Scientist: The target is a ferric uptake regulation protein from Gammaproteobacteria: MNESKNKQADSHDYSDHSACIEDAISKAEIVCKNKSLRFTKIRRKVLQLICSSHKPLGAYDILDCLRKEGIKAEPPTVYRALGFLIEAELAHRLDTLNAFIGCVNPETSHQGQFLICRDCKRVSEMNDNEIIELINSKAIKNGFSATQQMLEIEGQCNECK

The starting design is a 63-residue minibinder: NEYEKFDPAKYLDAFLEIIKKVKGEEAKKRLQNGDGLEEDKGFFEFLEENEEYKEEFIRLLEQ

Computed backbone of the complex, before any changes:
Amino acid sequence: MNESKNKQADSHDYSDHSACIEDAISKAEIVCKNKSLRFTKIRRKVLQLICSSHKPLGAYDILDCLRKEGIKAEPPTVYRALGFLIEAELAHRLDTLNAFIGCVNPETSHQGQFLICRDCKRVSEMNDNEIIELINSKAIKNGFSATQQMLEIEGQCNECK
Amino acid sequence: NEYEKFDPAKYLDAFLEIIKKVKGEEAKKRLQNGDGLEEDKGFFEFLEENEEYKEEFIRLLEQ
Repeated sequence: MNESKNKQADSHDYSDHSACIEDAISKAEIVCKNKSLRFTKIRRKVLQLICSSHKPLGAYDILDCLRKEGIKAEPPTVYRALGFLIEAELAHRLDTLNAFIGCVNPETSHQGQFLICRDCKRVSEMNDNEIIELINSKAIKNGFSATQQMLEIEGQCNECK
Repeated sequence: NEYEKFDPAKYLDAFLEIIKKVKGEEAKKRLQNGDGLEEDKGFFEFLEENEEYKEEFIRLLEQ
């Protein structure tokens, strides 16, 4: 009898997406508390912005969003917040796009596997343990102990076909 | 913008070192804690007016 999911699908995720964002922010608060890191209002807002977007945001996209909300921000303000979030492992930089995404599961090990659509620029995270294990195995055979893996896979999503 | 290509973590480190040289260790510590929005204002204009600090900032970004 509950058919509300049709409206949420048409709005493209706002109800499910918002709950996921609030969960990611709550987890980030816990991470910062455990590491004795100060999670300021600006740091929180930048994380909210990059988590709420289905497209990765560049630093100047973030600056524009902050200014539209009436926050006094300058380019260094954004870069300092991003630097904090990346060092705390709450955000990722995507080199392919020179843009940023939020980590929705910051409490776990962060082996990044990202699928980037070249047409719509949407990014999805693939967390495939078989790929992680295979790459680790090959690295060991090459005399290397991997501590982090970051995969950026560019292609075309089914919706852009 | 010419600084967008650099890792924000390197940007943060370089920014903090310039602030330390210009305003001292206490200013650096406030900025590390997320305070100091006033120091963000006009930073790029400051670099354009002070070539020695601009060169040092770029050197730090490239290391």

Where does it sit?

Colleague: Mainly on the target helix running from P75 to E87, with R38 and R43 nearby. All structures and binding effects here are computed predictions, not measurements.

Scientist: Take the substitution A9V. A9, in the binder's first helix, packs against target E87. What happens to binding?

Colleague: Predicted binding increases, and this variant becomes the working design. V9 reaches target I86 as well as E87, so its extra methyl groups probably add nonpolar contact.

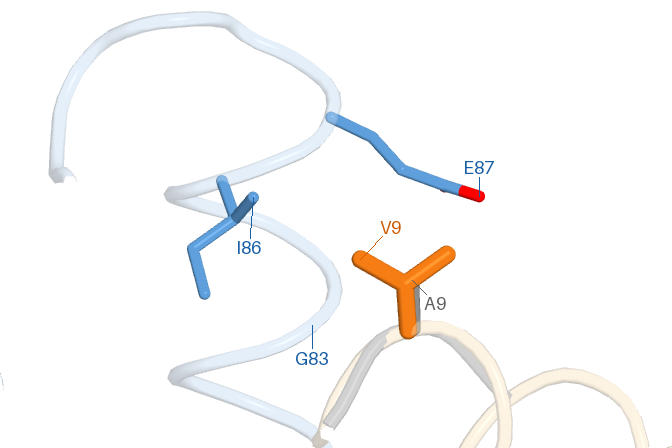
A9V beside target G83, I86 and E87, with the old side chain gray, the new one orange and the target blue. Only one of the repeated predictions is pictured each time, with dashes for its possible hydrogen bonds; a bond that most other predictions lack is treated as absent in the text.

Scientist: Binder L31 and Q32 form backbone hydrogen bonds with target R80 and R43, and K41 grazes target E74. What happens to affinity with L31Q, Q32S and K41H?

Colleague: Predicted affinity falls sharply. No reliable complex emerges, so the cause is unclear.

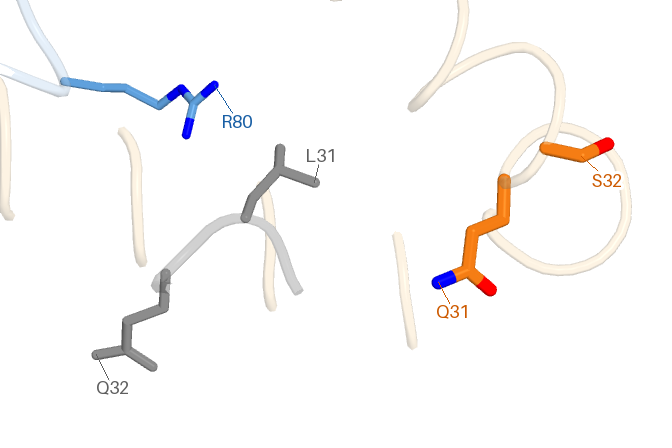
L31Q and Q32S near target R80.

Scientist: Are F15M, L37G and K41L bad news? Binder F15 rests on target R80, L37 on T77, and K41 skims E74.

Colleague: Yes, predicted binding suffers badly, with no dependable placement. Losing an aromatic ring and putting flexible glycine in a helix are both plausible causes.

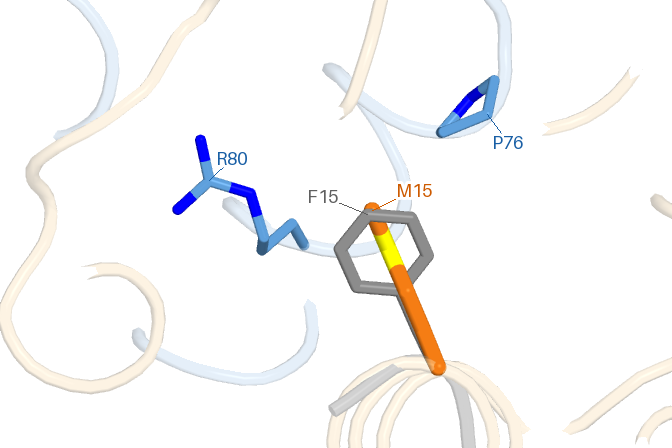
F15M near target P76 and R80.

Scientist: Should I worry about D13K, D35E and K41L? Binder D13 sits near like-charged target E87, D35 pairs with R38, and K41 brushes E74.

Colleague: No, they should enhance binding, and they join the working design. L41 packs along target K72, A73 and E74, E35 keeps the salt bridge, and K13 has no stable partner. Better packing and less repulsion may both help, though neither is isolated.

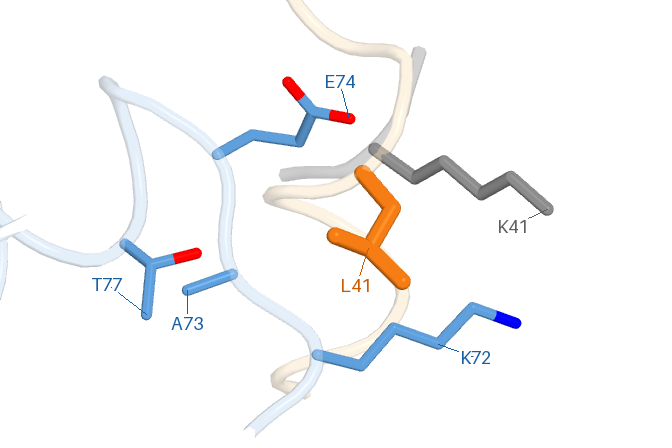
K41L beside target K72, A73, E74 and T77.

Scientist: Suppose we introduce Y3W, V9H and D40F. Binder Y3 lies on target Y60, P75 and Y79, V9 on I86 and E87, and D40 pairs with R80.

Colleague: Modelled binding decreases steeply, and the binder's position becomes uncertain. Phenylalanine cannot make the salt bridge to target R80, but any of the three larger side chains could be responsible.

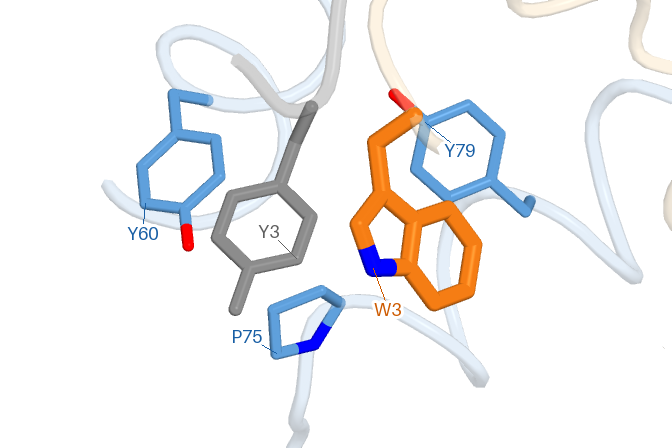
Y3W near target Y60, P75 and Y79.

Scientist: How does affinity respond to E4R, L12R and F15I? Binder E4 has a backbone hydrogen bond with target Y79, L12 covers R80 and G83, and F15 touches R80.

Colleague: Computed affinity falls a long way, and the binder shifts. Its R4 loses contact, while I15 touches target P76 and R80. R12 pairs with target E87 but also approaches R43, so repulsion may contribute.

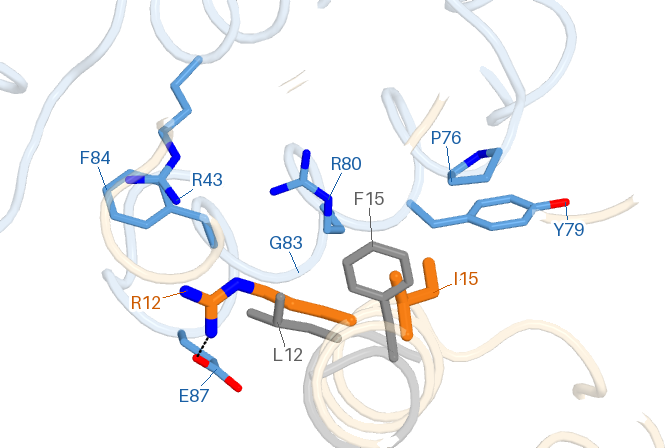
L12R and F15I near target R43, P76, R80 and E87.

Scientist: Do L12A, Q32K and F44E spell trouble? Binder L12 packs on target R80 and G83, Q32 has its backbone bond with R43, and F44 rests on P76.

Colleague: Yes, predicted binding suffers. A12 keeps only target R80, K32 retains the backbone bond, and E44 meets P75. I suspect a carboxylate suits these prolines less than a ring does.

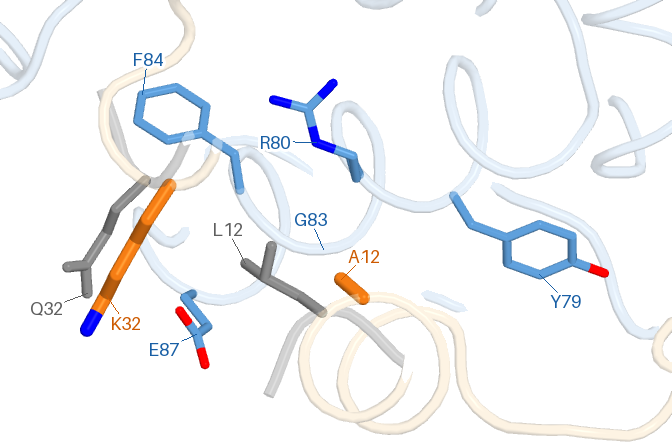
L12A and Q32K with target R80, G83, F84 and E87.

Scientist: Binder F6 leans on target Y79, V9 on I86 and E87, and F15 on R80. Should F6Q, V9F and F15E concern me?

Colleague: Yes, binding is predicted to worsen greatly, leaving no trustworthy complex. Two aromatic contacts turn polar and position 9 grows bulky, but their effects can't be separated.

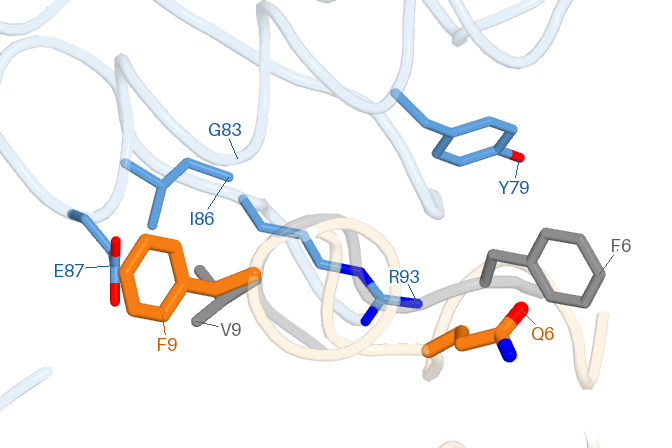
V9F and F6Q near target Y79, I86, E87 and R93.

Scientist: Say we make F15V, L37F and L41I. Binder F15 contacts target R80, L37 contacts I42, and L41 spans K72 to E74. What does binding do?

Colleague: It decreases drastically in the prediction, with no settled arrangement. All three remain hydrophobic, suggesting that shape matters too.

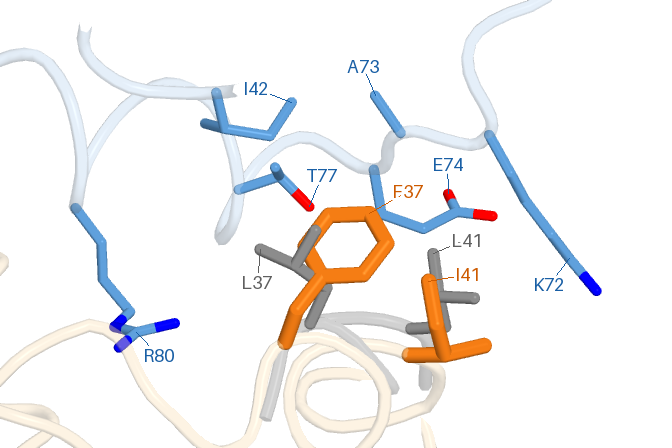
L41I and L37F near target I42, K72, A73 and E74.

Scientist: What happens to affinity with F43L alone? F43, in the binder's third helix, packs against target P76.

Colleague: Predicted affinity falls. L43 still touches that proline, but binder L37 loses target I42. A flat aromatic face probably fits the proline better and may support neighboring side chains.

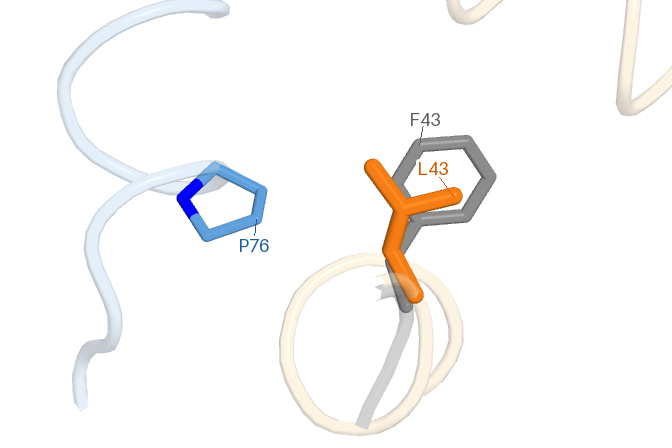
F43L beside target P76.

Scientist: Are F15W, G34L and F44L bad for binding? Binder F15 meets target R80, G34 skirts T40, R43 and R80, and F44 meets P76.

Colleague: Yes, predicted binding suffers severely, and no convincing complex forms. The loop glycine may leave no room for leucine, though either ring change could also matter.

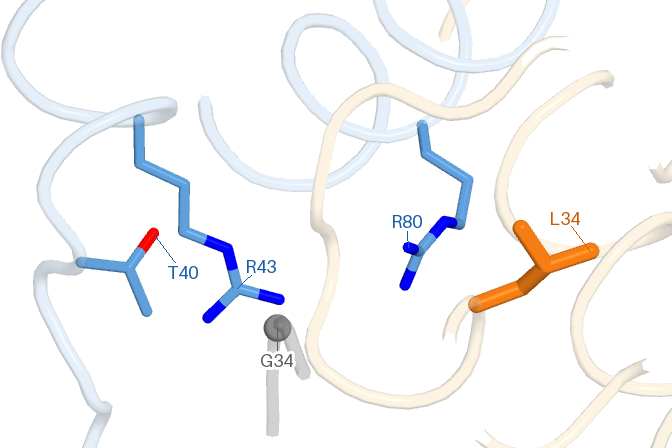
G34L near target T40, R43 and R80.

Scientist: Is F6Y cause for worry? F6, in the binder's opening loop, packs on target Y79.

Colleague: Yes, binding is expected to worsen. Y6 only grazes target Y79 and R93, and binder Y3 loses P75 and Y79. The added hydroxyl apparently unsettles the loop's packing.

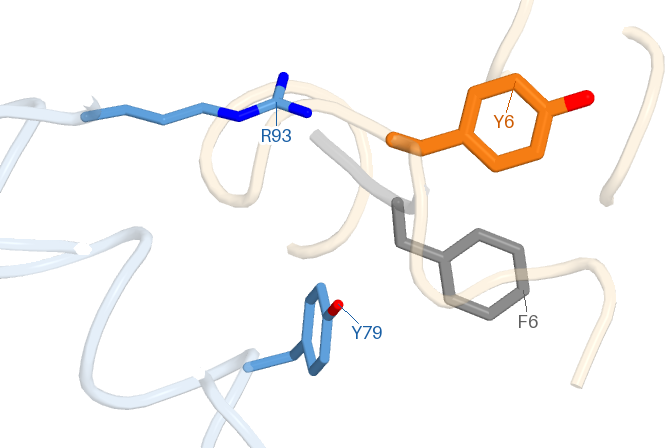
F6Y beside target Y79 and R93.

Scientist: Consider N1S, where binder N1 touches target Y60. What happens to binding?

Colleague: Predicted binding stays put, so the working design is unchanged. S1 has no lasting contact, suggesting the terminal residue contributes little.

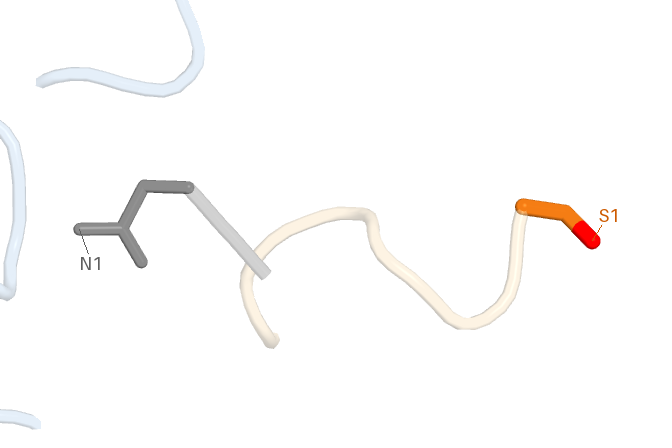
N1S at the binder's amino terminus.

Scientist: And affinity with D7K? Binder D7 just brushes target R93.

Colleague: Modelled affinity falls heavily, with no reliable placement. Reversing the charge beside an arginine may cause repulsion. Aspartate could also be capping the binder's first helix.

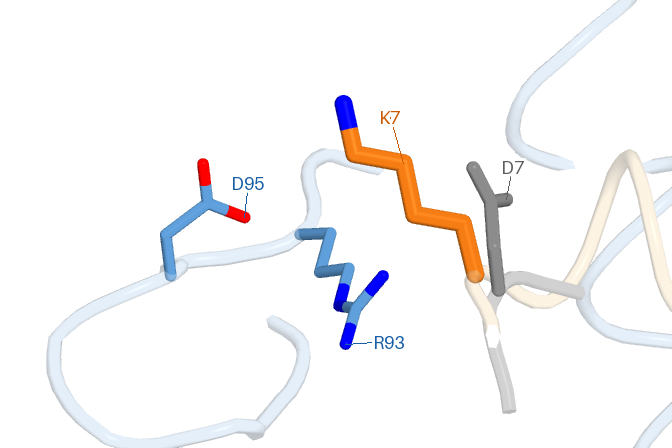
D7K near target R93 and D95.

Scientist: Are Y11L, L31N and G36A bad news? Binder Y11 packs on target P76 and Y79. L31 packs on R80, and both it and G36 bond to that arginine through the backbone.

Colleague: Yes, predicted binding suffers greatly, and the complex is unresolved. Losing the ring or reshaping the backbone around target R80 could explain it.

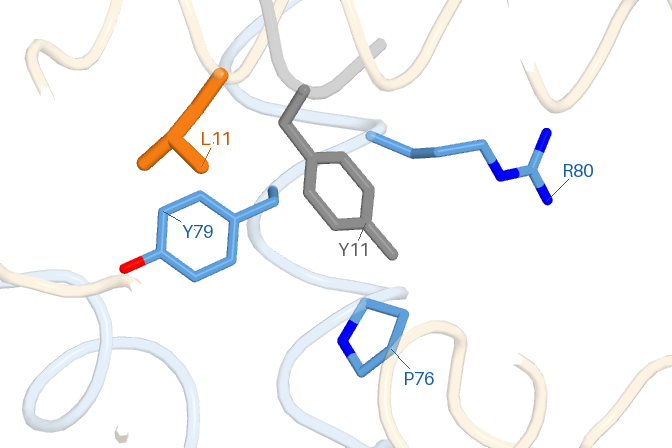
Y11L near target P76, Y79 and R80.

Scientist: Binder E4 has that backbone bond with target Y79. Should I worry about E4D?

Colleague: Yes, binding is predicted to worsen. D4 keeps the bond and adds one to target A59's backbone, but binder G36 loses R80 and L37 loses I42. The local contacts don't explain the decline.

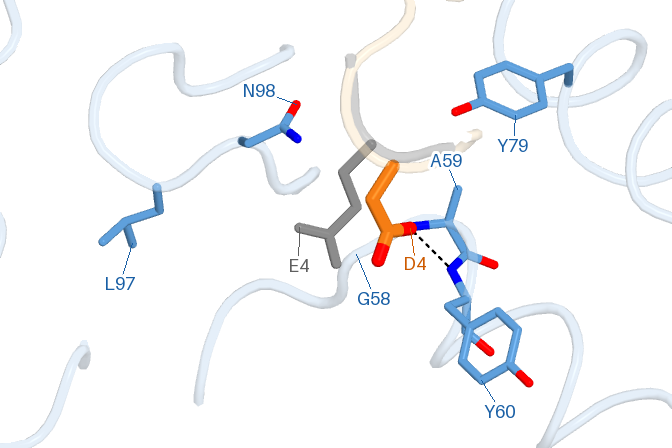
E4D near target A59, Y60 and Y79.

Scientist: Suppose we introduce K5P, L12A and G42V. Binder K5 skims target Y79 and R93, L12 covers R80 and G83, and G42 has no regular partner.

Colleague: Predicted binding increases, and these enter the working design. P5 grazes target R93 and N98, A12 keeps R80, and V42 makes no steady contact. Binder F15 gains target P76 and F44 gains P75, while Y3 loses P75 and Y79. Proline and the loss of a glycine may stiffen the binder. L12A also appeared in a weaker variant, so its own effect is uncertain.

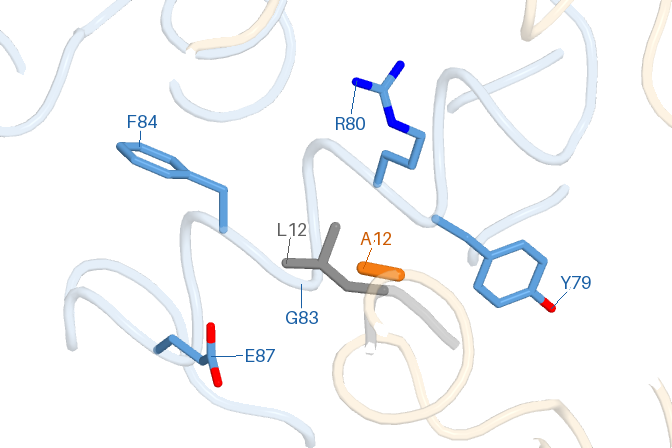
L12A near target Y79, R80 and G83.

Scientist: What happens to affinity with N1S, Q32K and E62N? Binder N1 and E62 lack stable partners, and Q32 has its backbone bond with target R43.

Colleague: Predicted affinity holds steady, and these aren't kept. S1 grazes target Y60, N62 remains unengaged, and K32 preserves the bond, presumably because it needs no particular side chain.

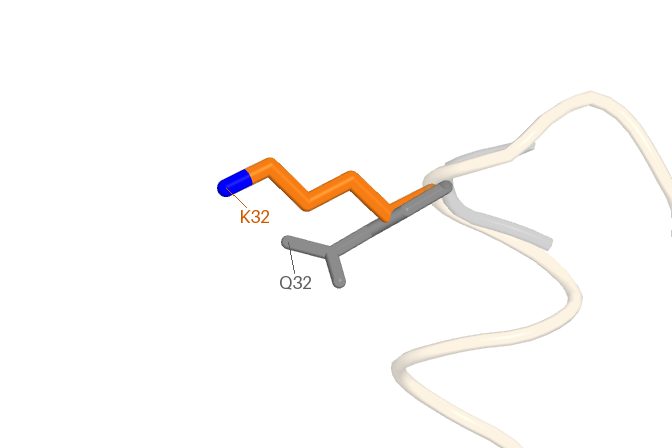
Q32K in the binder's second helix.

Scientist: Which design comes out best?

Colleague: The one carrying K5P, A9V, L12A, D13K, D35E, K41L and G42V: NEYEPFDPVKYAKAFLEIIKKVKGEEAKKRLQNGEGLEEDLVFFEFLEENEEYKEEFIRLLEQ

Its predicted binding is far better than the starting design's, with a confidently modelled interface in which binder K13 now pairs with target E87.

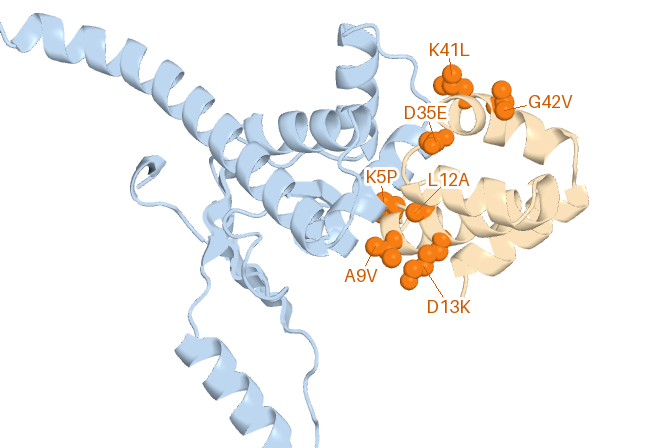
The final complex, with the target pale blue, the binder pale orange and the changed side chains as orange spheres.

Scientist: So what does this target want?

Colleague: The predictions favor binder aromatics F6, Y11, F15, F43 and F44 around target P75, P76, Y79 and R80. Compact nonpolar P8 and V9 cover target I86, and L41 lies along K72 to E74. For charges, they favor binder E35 against target R38, D40 against R80 and K13 against E87, with backbone bonds from binder residues 31 to 35 holding target R38, R43 and R80.

They disfavor F6Y, F43L, E4D and D7K, each on its own. Replacing binder F15, enlarging V9 or changing the loop glycines also looks risky, though those substitutions only appear in combinations.